The target was the addiction module toxin RelE from the Microgenomates group, possibly a single domain of it, with this sequence: MFRISISPEAKSQLKSIKKRHQNAIKIVIDDLKENPYLGKPLGRELTGKYSYRVGIYRIIYKINKKDKTVQILTAGHRSSVYN

The binder was a nanobody, which started as: QVQLVESGGGLVQAGGSLRLSCAASGFTSSNRIVAWYRQAPGKEREWVAAISWRSGSTRYADSVKGRFTISRDNAKNTVYLQMNSLKPEDTAVYYCNVLELSPDGAPKDYWGQGTQVTVSA

In silico complex, binder last:
């Protein structure tokens, strides 16, 4: 349904994650293609972006409705992705 | 109470087939990833295949693509791993894993006790 776009930063972060967790994150990304609104909407300086937890990791993304694209912005350890 | 019960392991000759089952109960959400892992003696645990319970989307390790198939039966709350063209290097204890997902809560990670698969030459 939606296409996926992965930022250079997110691609780099995924490479540094153990393969087991990369595969779980990739499956969650596949679920977001079907329904990108599964994640939690963020506020403050991250308004317009969404978050989805995968174990100790977190995906930050935004939704381009016109292009029907989910833009994965970061994908890394929860403690380092934001805050 | 969440319970995972694996079955279907056994001894088989190379080239043979087995079907593993992971029956799950006690889950309250369809938003979960079910995976099979395996561990051979002296090796680290290895991811084999996974399926999104919600969407049915699947992924496979390169070493099993084309030989193994993961599937689900929503009515039975059961995930299957059909293993064809088995090789001696497939010998391992196979574990079912469920990762429950939540957009706003800590995900929960559940493991079965494992089922032995032995492939003889």
């Amino acid at each position: 349904m939606f296409r996926i776009s992965i930022s250079p930063e997110a691609k780099s972060q995924l490479k540094s994650i153990k393969k087991r967790h990369q595969n779980a994150i990739k499956i969650v990304i596949d679920d977001l293609k079907e329904n990108p609104y599964l994640g939690k909407p963020l506020g403050r300086e991250l308004t317009g972006k969404y978050s989805y937890r995968v174990g100790i990791y977190r995906i930050i993304y935004k939704i381009n409705k016109k292009d029907k694209t989910v833009q994965i912005l970061t994908a890394g350890h929860r403690s380092s992705v934001y805050n | 109470q969440v319970q995972l019960v694996e079955s279907g392991g056994g001894l088989v000759q190379a080239g043979g087939s087995l079907r593993l089952s992971c029956a799950a109960s006690g889950f309250t959400s369809s938003n979960r990833i079910v995976a099979w892992y395996r561990q051979a003696p002296g090796k680290e645990r290895e991811w084999v295949a996974a399926i999104s319970w919600r969407s049915g989307s699947t992924r496979y390790a390169d070493s099993v693509k084309g030989r193994f198939t993961i599937s689900r039966d929503n009515a039975k709350n059961t995930v299957y791993l059909q293993m064809n063209s088995l090789k001696p290097e497939d010998t391992a204890v196979y574990y079912c894993n469920v990762l429950e997902l939540s957009p706003d809560g800590a995900p929960k990670d559940y493991w079965g006790q494992g089922t032995q698969v032995t492939v003889s030459a």

The site on RelE had a helical face with basic residues (Arg20, His21, Lys26), nonpolar ones (Ala24, Ile27, Val28) and acidic ones (Asp30, Asp31, Glu34). It also took in a strand from Ser51 to Val54, loop residues Leu38 to Lys40, Gly55 and Ile56, and the helical Arg78. Nanobody residues are numbered sequentially along the chain, without an antibody numbering scheme.

All structures and outcomes here reflect how a prediction model saw the interface, and none was measured in a laboratory. Each round made one or two swaps in the baseline, the best design up to that point. The first baseline was the starting nanobody, which could not be placed on RelE with confidence, so its contacts were unknown.

The first round made the swap Leu101Ile in CDR3, moving the branch of a nonpolar side chain closer to the backbone. Computed binding went down, and leucine stayed. The variant had no reliable placement either, so no contact could explain the decline.

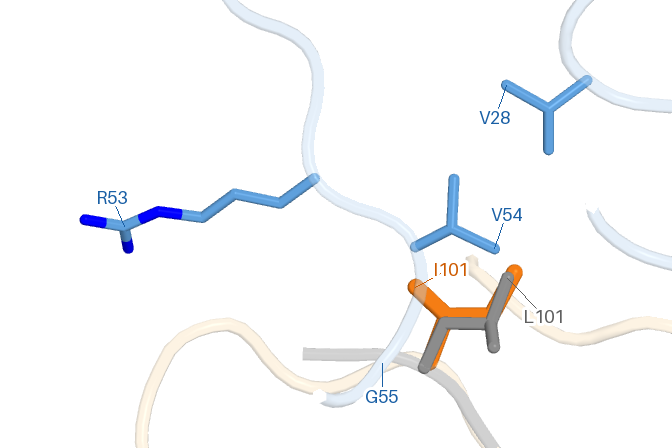
Leu101Ile near target Val28, Arg53, Val54 and Gly55, with the old side chain in gray, the new one in orange and target residues in blue. The close-ups each come from a single predicted structure, whose polar contacts are dashed; the discussion ignores those that don't recur across predictions.

Next door in CDR3, Ser102Asp exchanged a small hydroxyl group with no known partner for a negative charge. The variant was about level with the baseline by the score and was not adopted. Its position on the target remained uncertain.

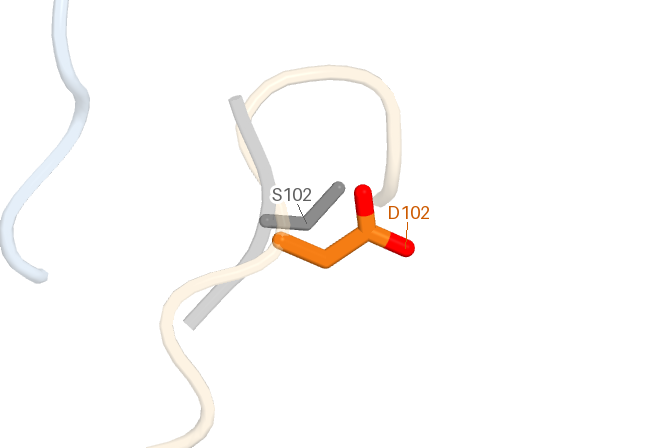
Ser102Asp, with no target residue close enough to be drawn.

Round three combined Arg59Asn, which removed a positive charge from CDR2, with Leu99Tyr, which put an aromatic ring into CDR3. Neither original residue had an established contact. The pair was expected to hurt binding and was dropped. The complex was still poorly defined, and the loss could not be assigned to either swap.

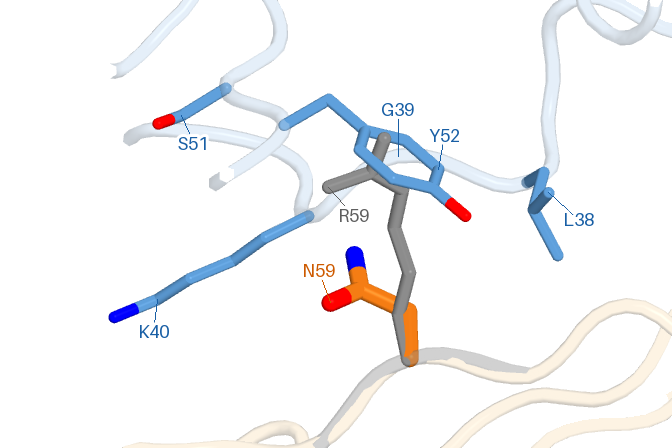
Arg59Asn, from the pair with Leu99Tyr, shown with target Leu38, Gly39, Lys40, Ser51 and Tyr52.

In round four, Ser57Leu replaced a small polar CDR2 residue, its partners also unknown, with a larger nonpolar one. This design was inferior by the score, so serine was retained. The extra hydrophobic surface produced no dependable binding mode from which to read a cause.

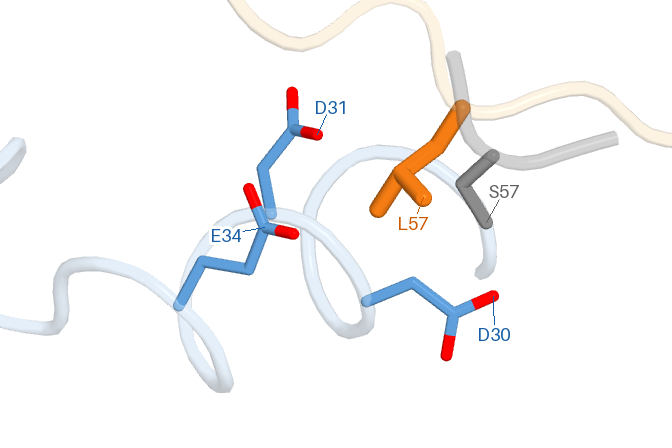
Ser57Leu with target Asp30, Asp31 and Glu34.

Asn97Ile came next, trading an amide at the base of CDR3 for a branched hydrocarbon. No target contact had been established for the asparagine. Computed binding fell and the baseline stood. With the variant's placement also in doubt, the reason remained open.

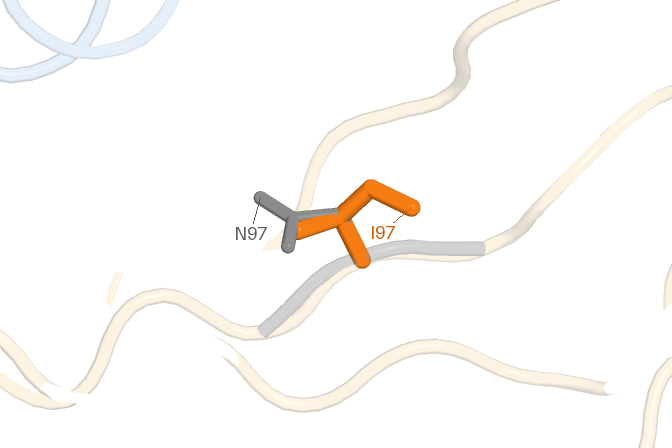
Asn97Ile, with no target residue within drawing range.

Round six altered two CDR2 serines whose contacts were undetermined: Ser52Phe added a bulky ring and Ser55Asn an amide. Together they were expected to hurt, and both were discarded. The model again failed to settle on a complex, and the two effects could not be separated.

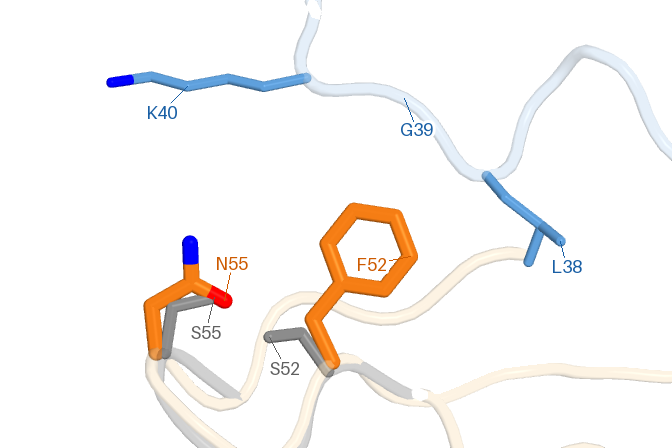
Ser52Phe and Ser55Asn with target Leu38, Gly39 and Lys40.

In round seven, Asp109Glu lengthened an acidic side chain near the end of CDR3 by one methylene group. The aspartate had no known partner. Computed binding went up, and the variant became the baseline. The nanobody now had a credible position on RelE, in which Glu109 formed a salt bridge with target Arg20. Since the charge was unchanged, the likely advantage was reach, with the longer side chain bringing its carboxylate to the arginine more easily.

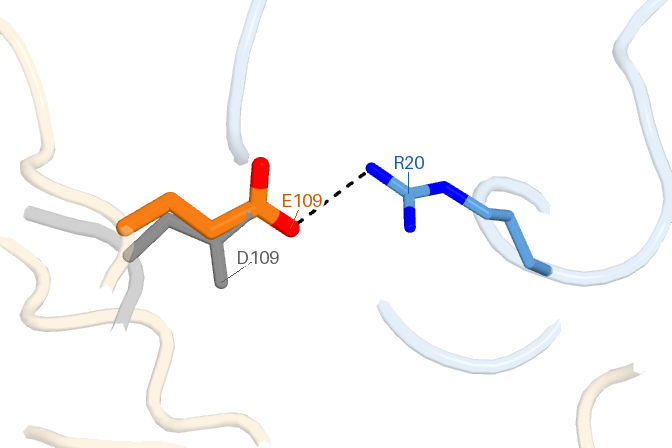
Asp109Glu with target Arg20.

Round eight made two CDR3 swaps, Leu101Val and Ala106Asp. In the baseline, Leu101 lay against target Tyr52, while Ala106 only grazed target Arg53. The double variant was superior by the score, and both swaps were carried forward alongside Glu109.

Val101 nestled among target Val28, Tyr52 and Val54, whereas Asp106 had no consistent partner. Nearby, binder Ser102 gained a backbone-to-backbone hydrogen bond with target Arg53, and binder Pro103 came to rest on target Lys40. A shorter residue at 101 may have let the loop settle closer to the strand, which the larger isoleucine of round one might not have allowed. That comparison involved different baselines, however, and neither of the present swaps was tested alone, so the credit belonged to the pair.

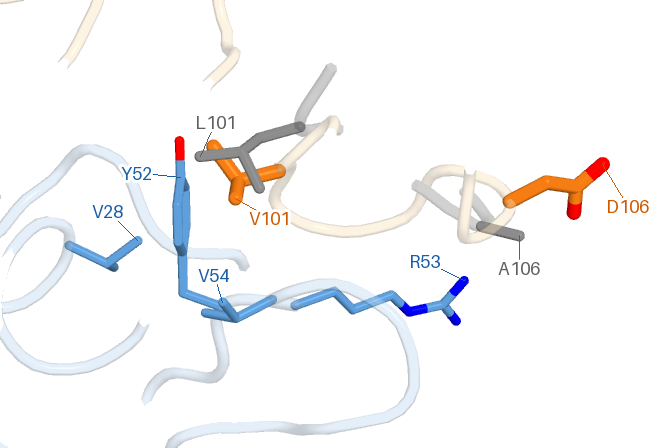
Leu101Val and Ala106Asp with target Val28, Tyr52, Arg53 and Val54.

Leu99Ala then cut a CDR3 side chain back to a methyl group. The leucine had made only light contact with target Ala24, Val54 and Gly55. Computed binding dropped sharply, and the swap was rejected. The nanobody could no longer be placed reliably, which suggested that the leucine filled space or supported the loop more than its faint contacts implied. Tyrosine here had also been part of a losing pair, so nothing argued for simply adding bulk.

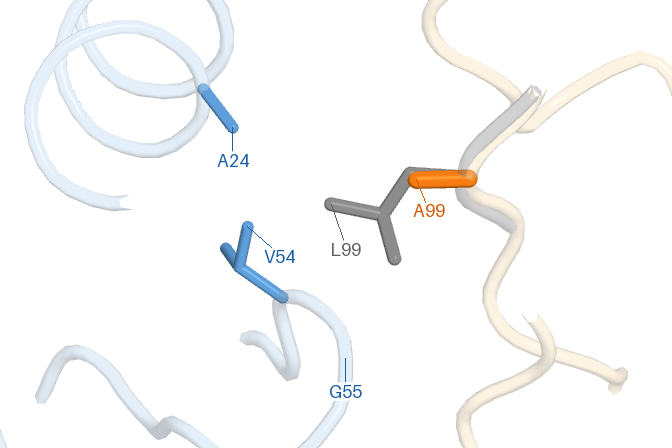
Leu99Ala with target Ala24, Val54 and Gly55.

Round ten returned to CDR2 with Ser52Leu, at a serine that hydrogen-bonded to target Asp31. The variant was far inferior by the score and was set aside. Confidence in the complex was lost. Leucine cannot donate a side-chain hydrogen bond, and it probably put hydrocarbon beside a carboxylate that needed a polar partner. The same reasoning could apply to the phenylalanine in round six.

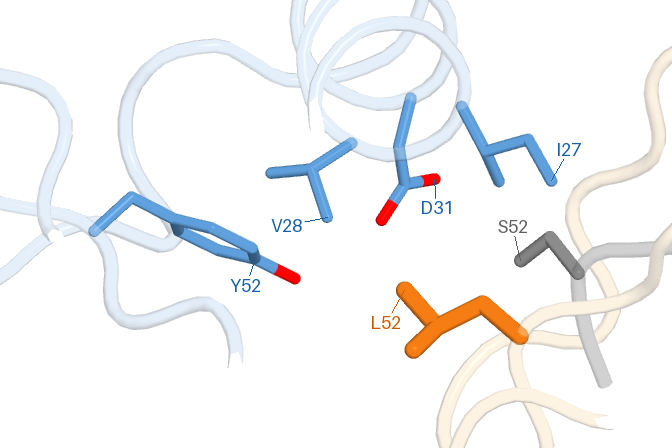
Binder Ser52Leu with target Ile27, Val28, Asp31 and Tyr52.

Two CDR2 swaps, Ser57Ala and Arg59Ile, made up round eleven. Ser57 had touched and hydrogen-bonded to target Asp30. Arg59 had formed a salt bridge with the same aspartate while lying against target Lys26 and Ile27. The combination was expected to hurt badly, and the baseline was unchanged. No trustworthy arrangement remained. Stripping these polar partners from Asp30 was a plausible cause, although the round could not apportion the damage.

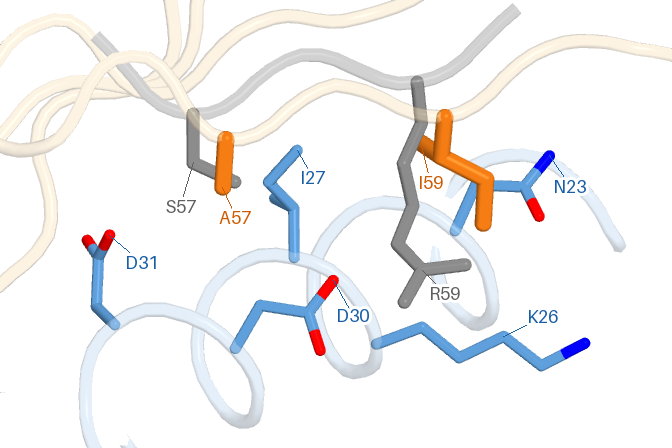
Ser57Ala and Arg59Ile with target Asn23, Lys26, Ile27, Asp30 and Asp31.

Ser102Gln placed a longer polar side chain on the CDR3 residue whose backbone bonded to that of target Arg53. Computed binding went down steeply, so serine stayed. The predicted complex became uncertain. Glutamine has the same backbone groups as serine, so any effect on that bond would have been indirect, perhaps through crowding or a change in loop shape.

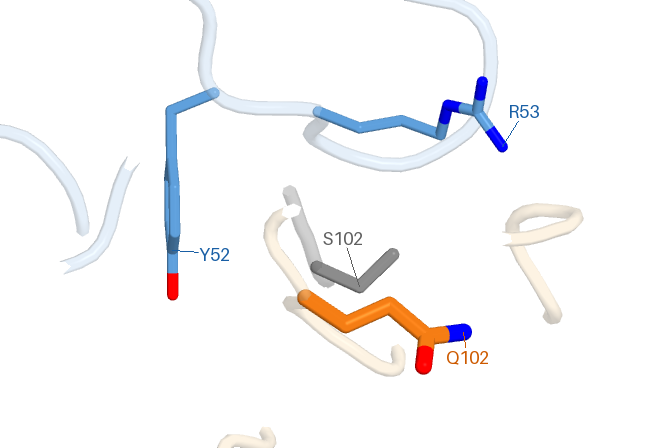
Ser102Gln with target Tyr52 and Arg53.

Round thirteen tested Pro107Leu in CDR3, where the proline ring sat against target Gly55. By the score the variant was greatly inferior, and it went no further. It also lacked a well-defined position on RelE. Proline restricts the backbone, and its compact ring can approach a glycine closely, so leucine may have loosened the loop as well as fitting less neatly.

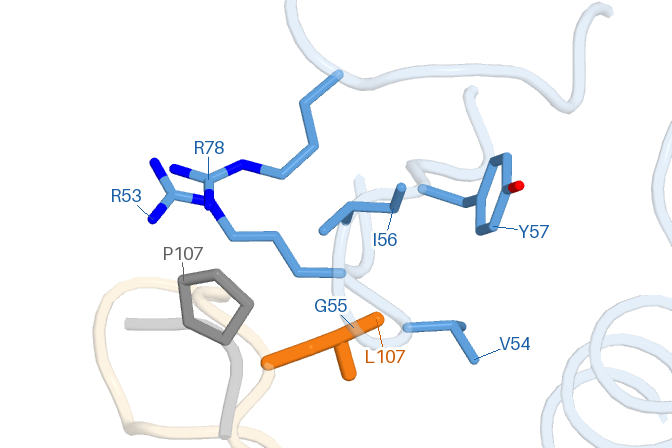
Pro107Leu with target Arg53, Val54, Gly55, Ile56, Tyr57 and Arg78.

With Ser102Phe, the serine that paired through its backbone with target Arg53 gave way to an aromatic residue. The swap was expected to hurt severely and was not kept. As with glutamine, the model lost its confidence in the placement. That polar and nonpolar replacements both fared so poorly pointed toward a size limit. The unchanged result for aspartate did not contradict this, since aspartate is shorter and was tested before the interface was defined.

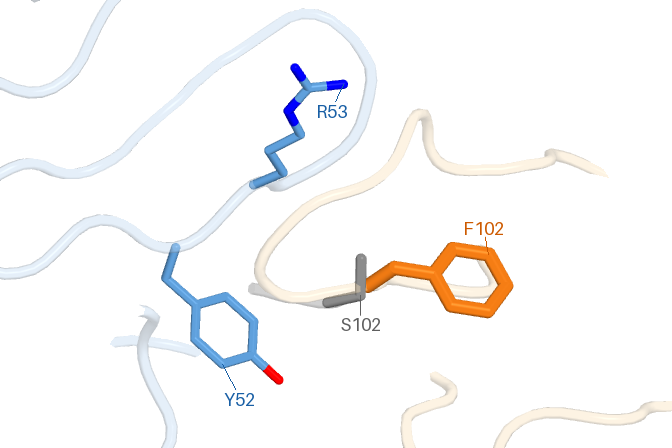
Ser102Phe with target Tyr52 and Arg53.

Round fifteen made the single CDR2 swap Arg59Val, removing the side chain that rested on target Lys26 and Ile27 and formed a salt bridge to Asp30. Computed binding fell a long way, and arginine was retained. The variant could not be positioned with any certainty. This showed that replacing the arginine was enough to do serious damage with Ser57 intact. Valine, isoleucine and asparagine all lack its length and positive charge, which probably let it cover the helix and reach the acid at once.

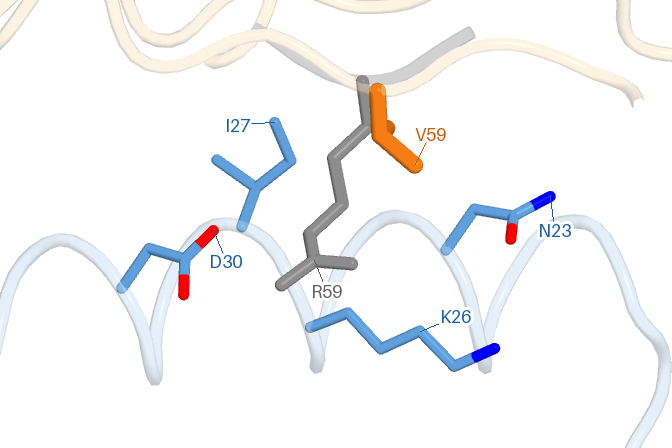
Arg59Val with target Asn23, Lys26, Ile27 and Asp30.

Asp104Leu made an acidic CDR3 residue nonpolar at a point where it touched target Lys40. The design was much inferior by the score and was abandoned. Its binding mode was unresolved. Although the aspartate had formed no salt bridge, its charge may have suited the nearby lysine, or it may have stabilized a turn in the loop.

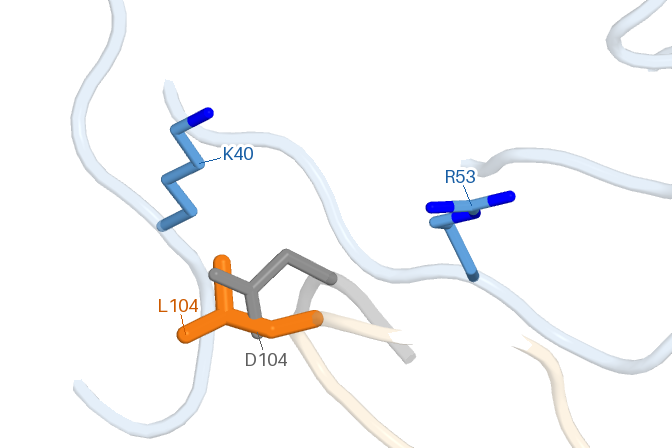
Asp104Leu with target Lys40 and Arg53.

In round seventeen, Ser52Ala removed just the CDR2 hydroxyl that hydrogen-bonded to target Asp31. This was expected to hurt greatly, and the serine again stayed. Here too the complex lost definition. Alanine is smaller than serine, so crowding could hardly be responsible. The missing hydroxyl, common to alanine, leucine and phenylalanine, was the simplest explanation for all of them.

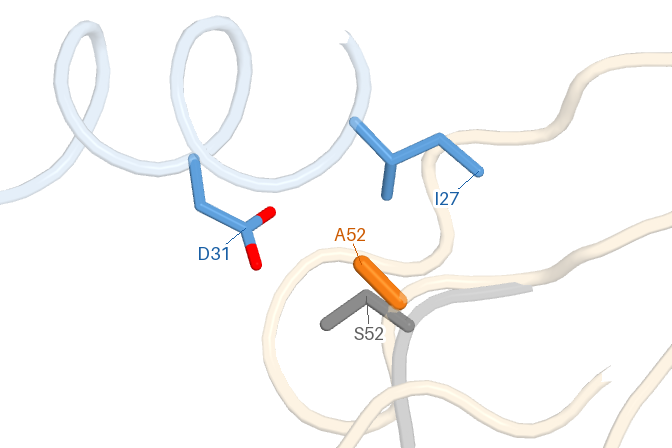
Binder Ser52Ala with target Ile27 and Asp31.

Gly105Asn added a side chain to a CDR3 glycine whose backbone hydrogen-bonded to target Arg53. Computed binding hardly moved, and the baseline kept its glycine. Asn105 merely brushed Arg53, without the hydrogen bond, so that bond appeared dispensable. Asparagine readily adopts some of the backbone angles favored by glycine, which may have preserved the loop.

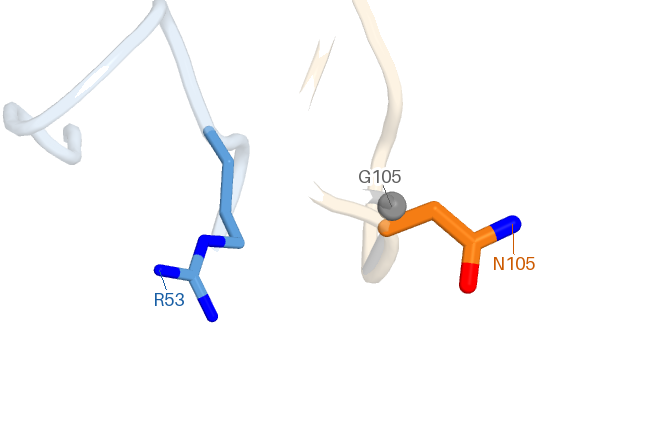
Gly105Asn with target Arg53.

Round nineteen shortened a CDR1 side chain by one carbon with Ile33Val. The isoleucine had packed against Ala24 and Ile27 on the target helix. The variant was far superior by the score and became the baseline.

Val33 kept the same partners, and the gains appeared in CDR3. Binder Leu99 now packed properly against target Val54, binder Glu100 made a backbone-to-backbone hydrogen bond with target Gly55, and binder Glu109 added a hydrogen bond to target His21. The isoleucine had probably been slightly too large, and trimming it may have let the nanobody sit closer.

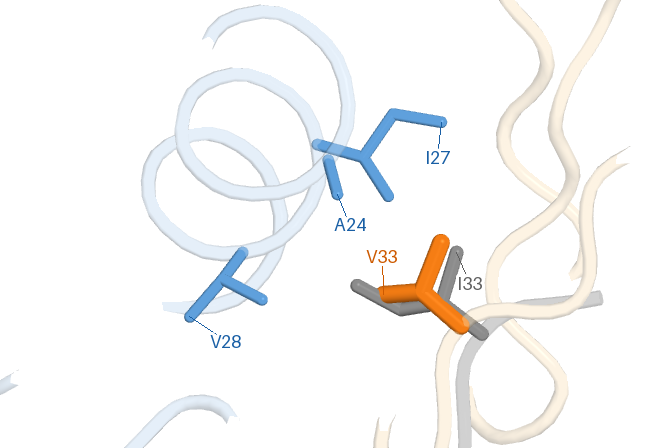
Ile33Val with target Ala24, Ile27 and Val28.

The best design overall thus carried Ile33Val, Leu101Val, Ala106Asp and Asp109Glu. Its computed binding was far above that of the start, and its interface was predicted with confidence. Its sequence was: QVQLVESGGGLVQAGGSLRLSCAASGFTSSNRVVAWYRQAPGKEREWVAAISWRSGSTRYADSVKGRFTISRDNAKNTVYLQMNSLKPEDTAVYYCNVLEVSPDGDPKEYWGQGTQVTVSA

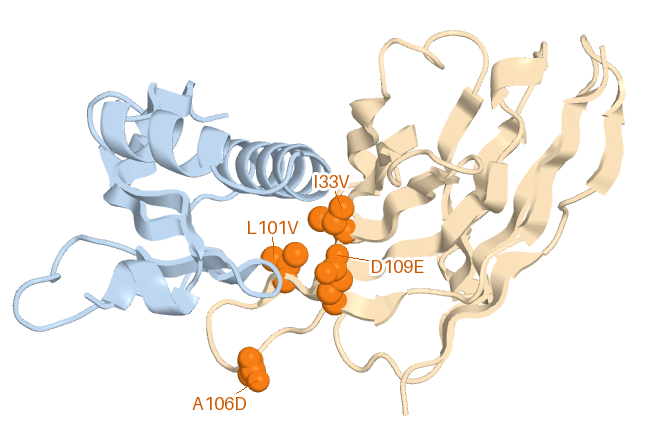
The final complex, with RelE in pale blue, the nanobody in pale orange and the side chains that differ from the start as orange spheres.

Against the nonpolar middle of this site, the predictions favored compact hydrophobic side chains: binder Val33 on target Ala24 and Ile27, binder Val101 on target Val28 and Tyr52, and binder Leu99 on target Val54 and Gly55. Beside them, CDR3 followed the target strand and the adjoining loop, with backbone bonds from binder Glu100 to target Gly55 and from binder Ser102 to target Arg53. A small residue at binder position 102 and proline at 107 suited this arrangement.

Around that middle, the predictions favored complementary polar groups. Target Asp31 took hydrogen bonds from binder Ser52 and Ser55, and target Asp30 paired with the long, positive Arg59 of the binder. Binder Glu109 reached target Arg20 and His21, while the framework residues Tyr37 and Trp111 also lay against that arginine. In the final model, binder Asp106 formed a salt bridge with target Arg78, although its separate value was never tested.

The changes to avoid, by these predictions, were nonpolar replacements for binder Ser52, Arg59 or Asp104, large side chains at 102, leucine in place of Pro107, and cutting Leu99 down to alanine. This target favored small adjustments of size and reach that left the polar partners of its helix in place.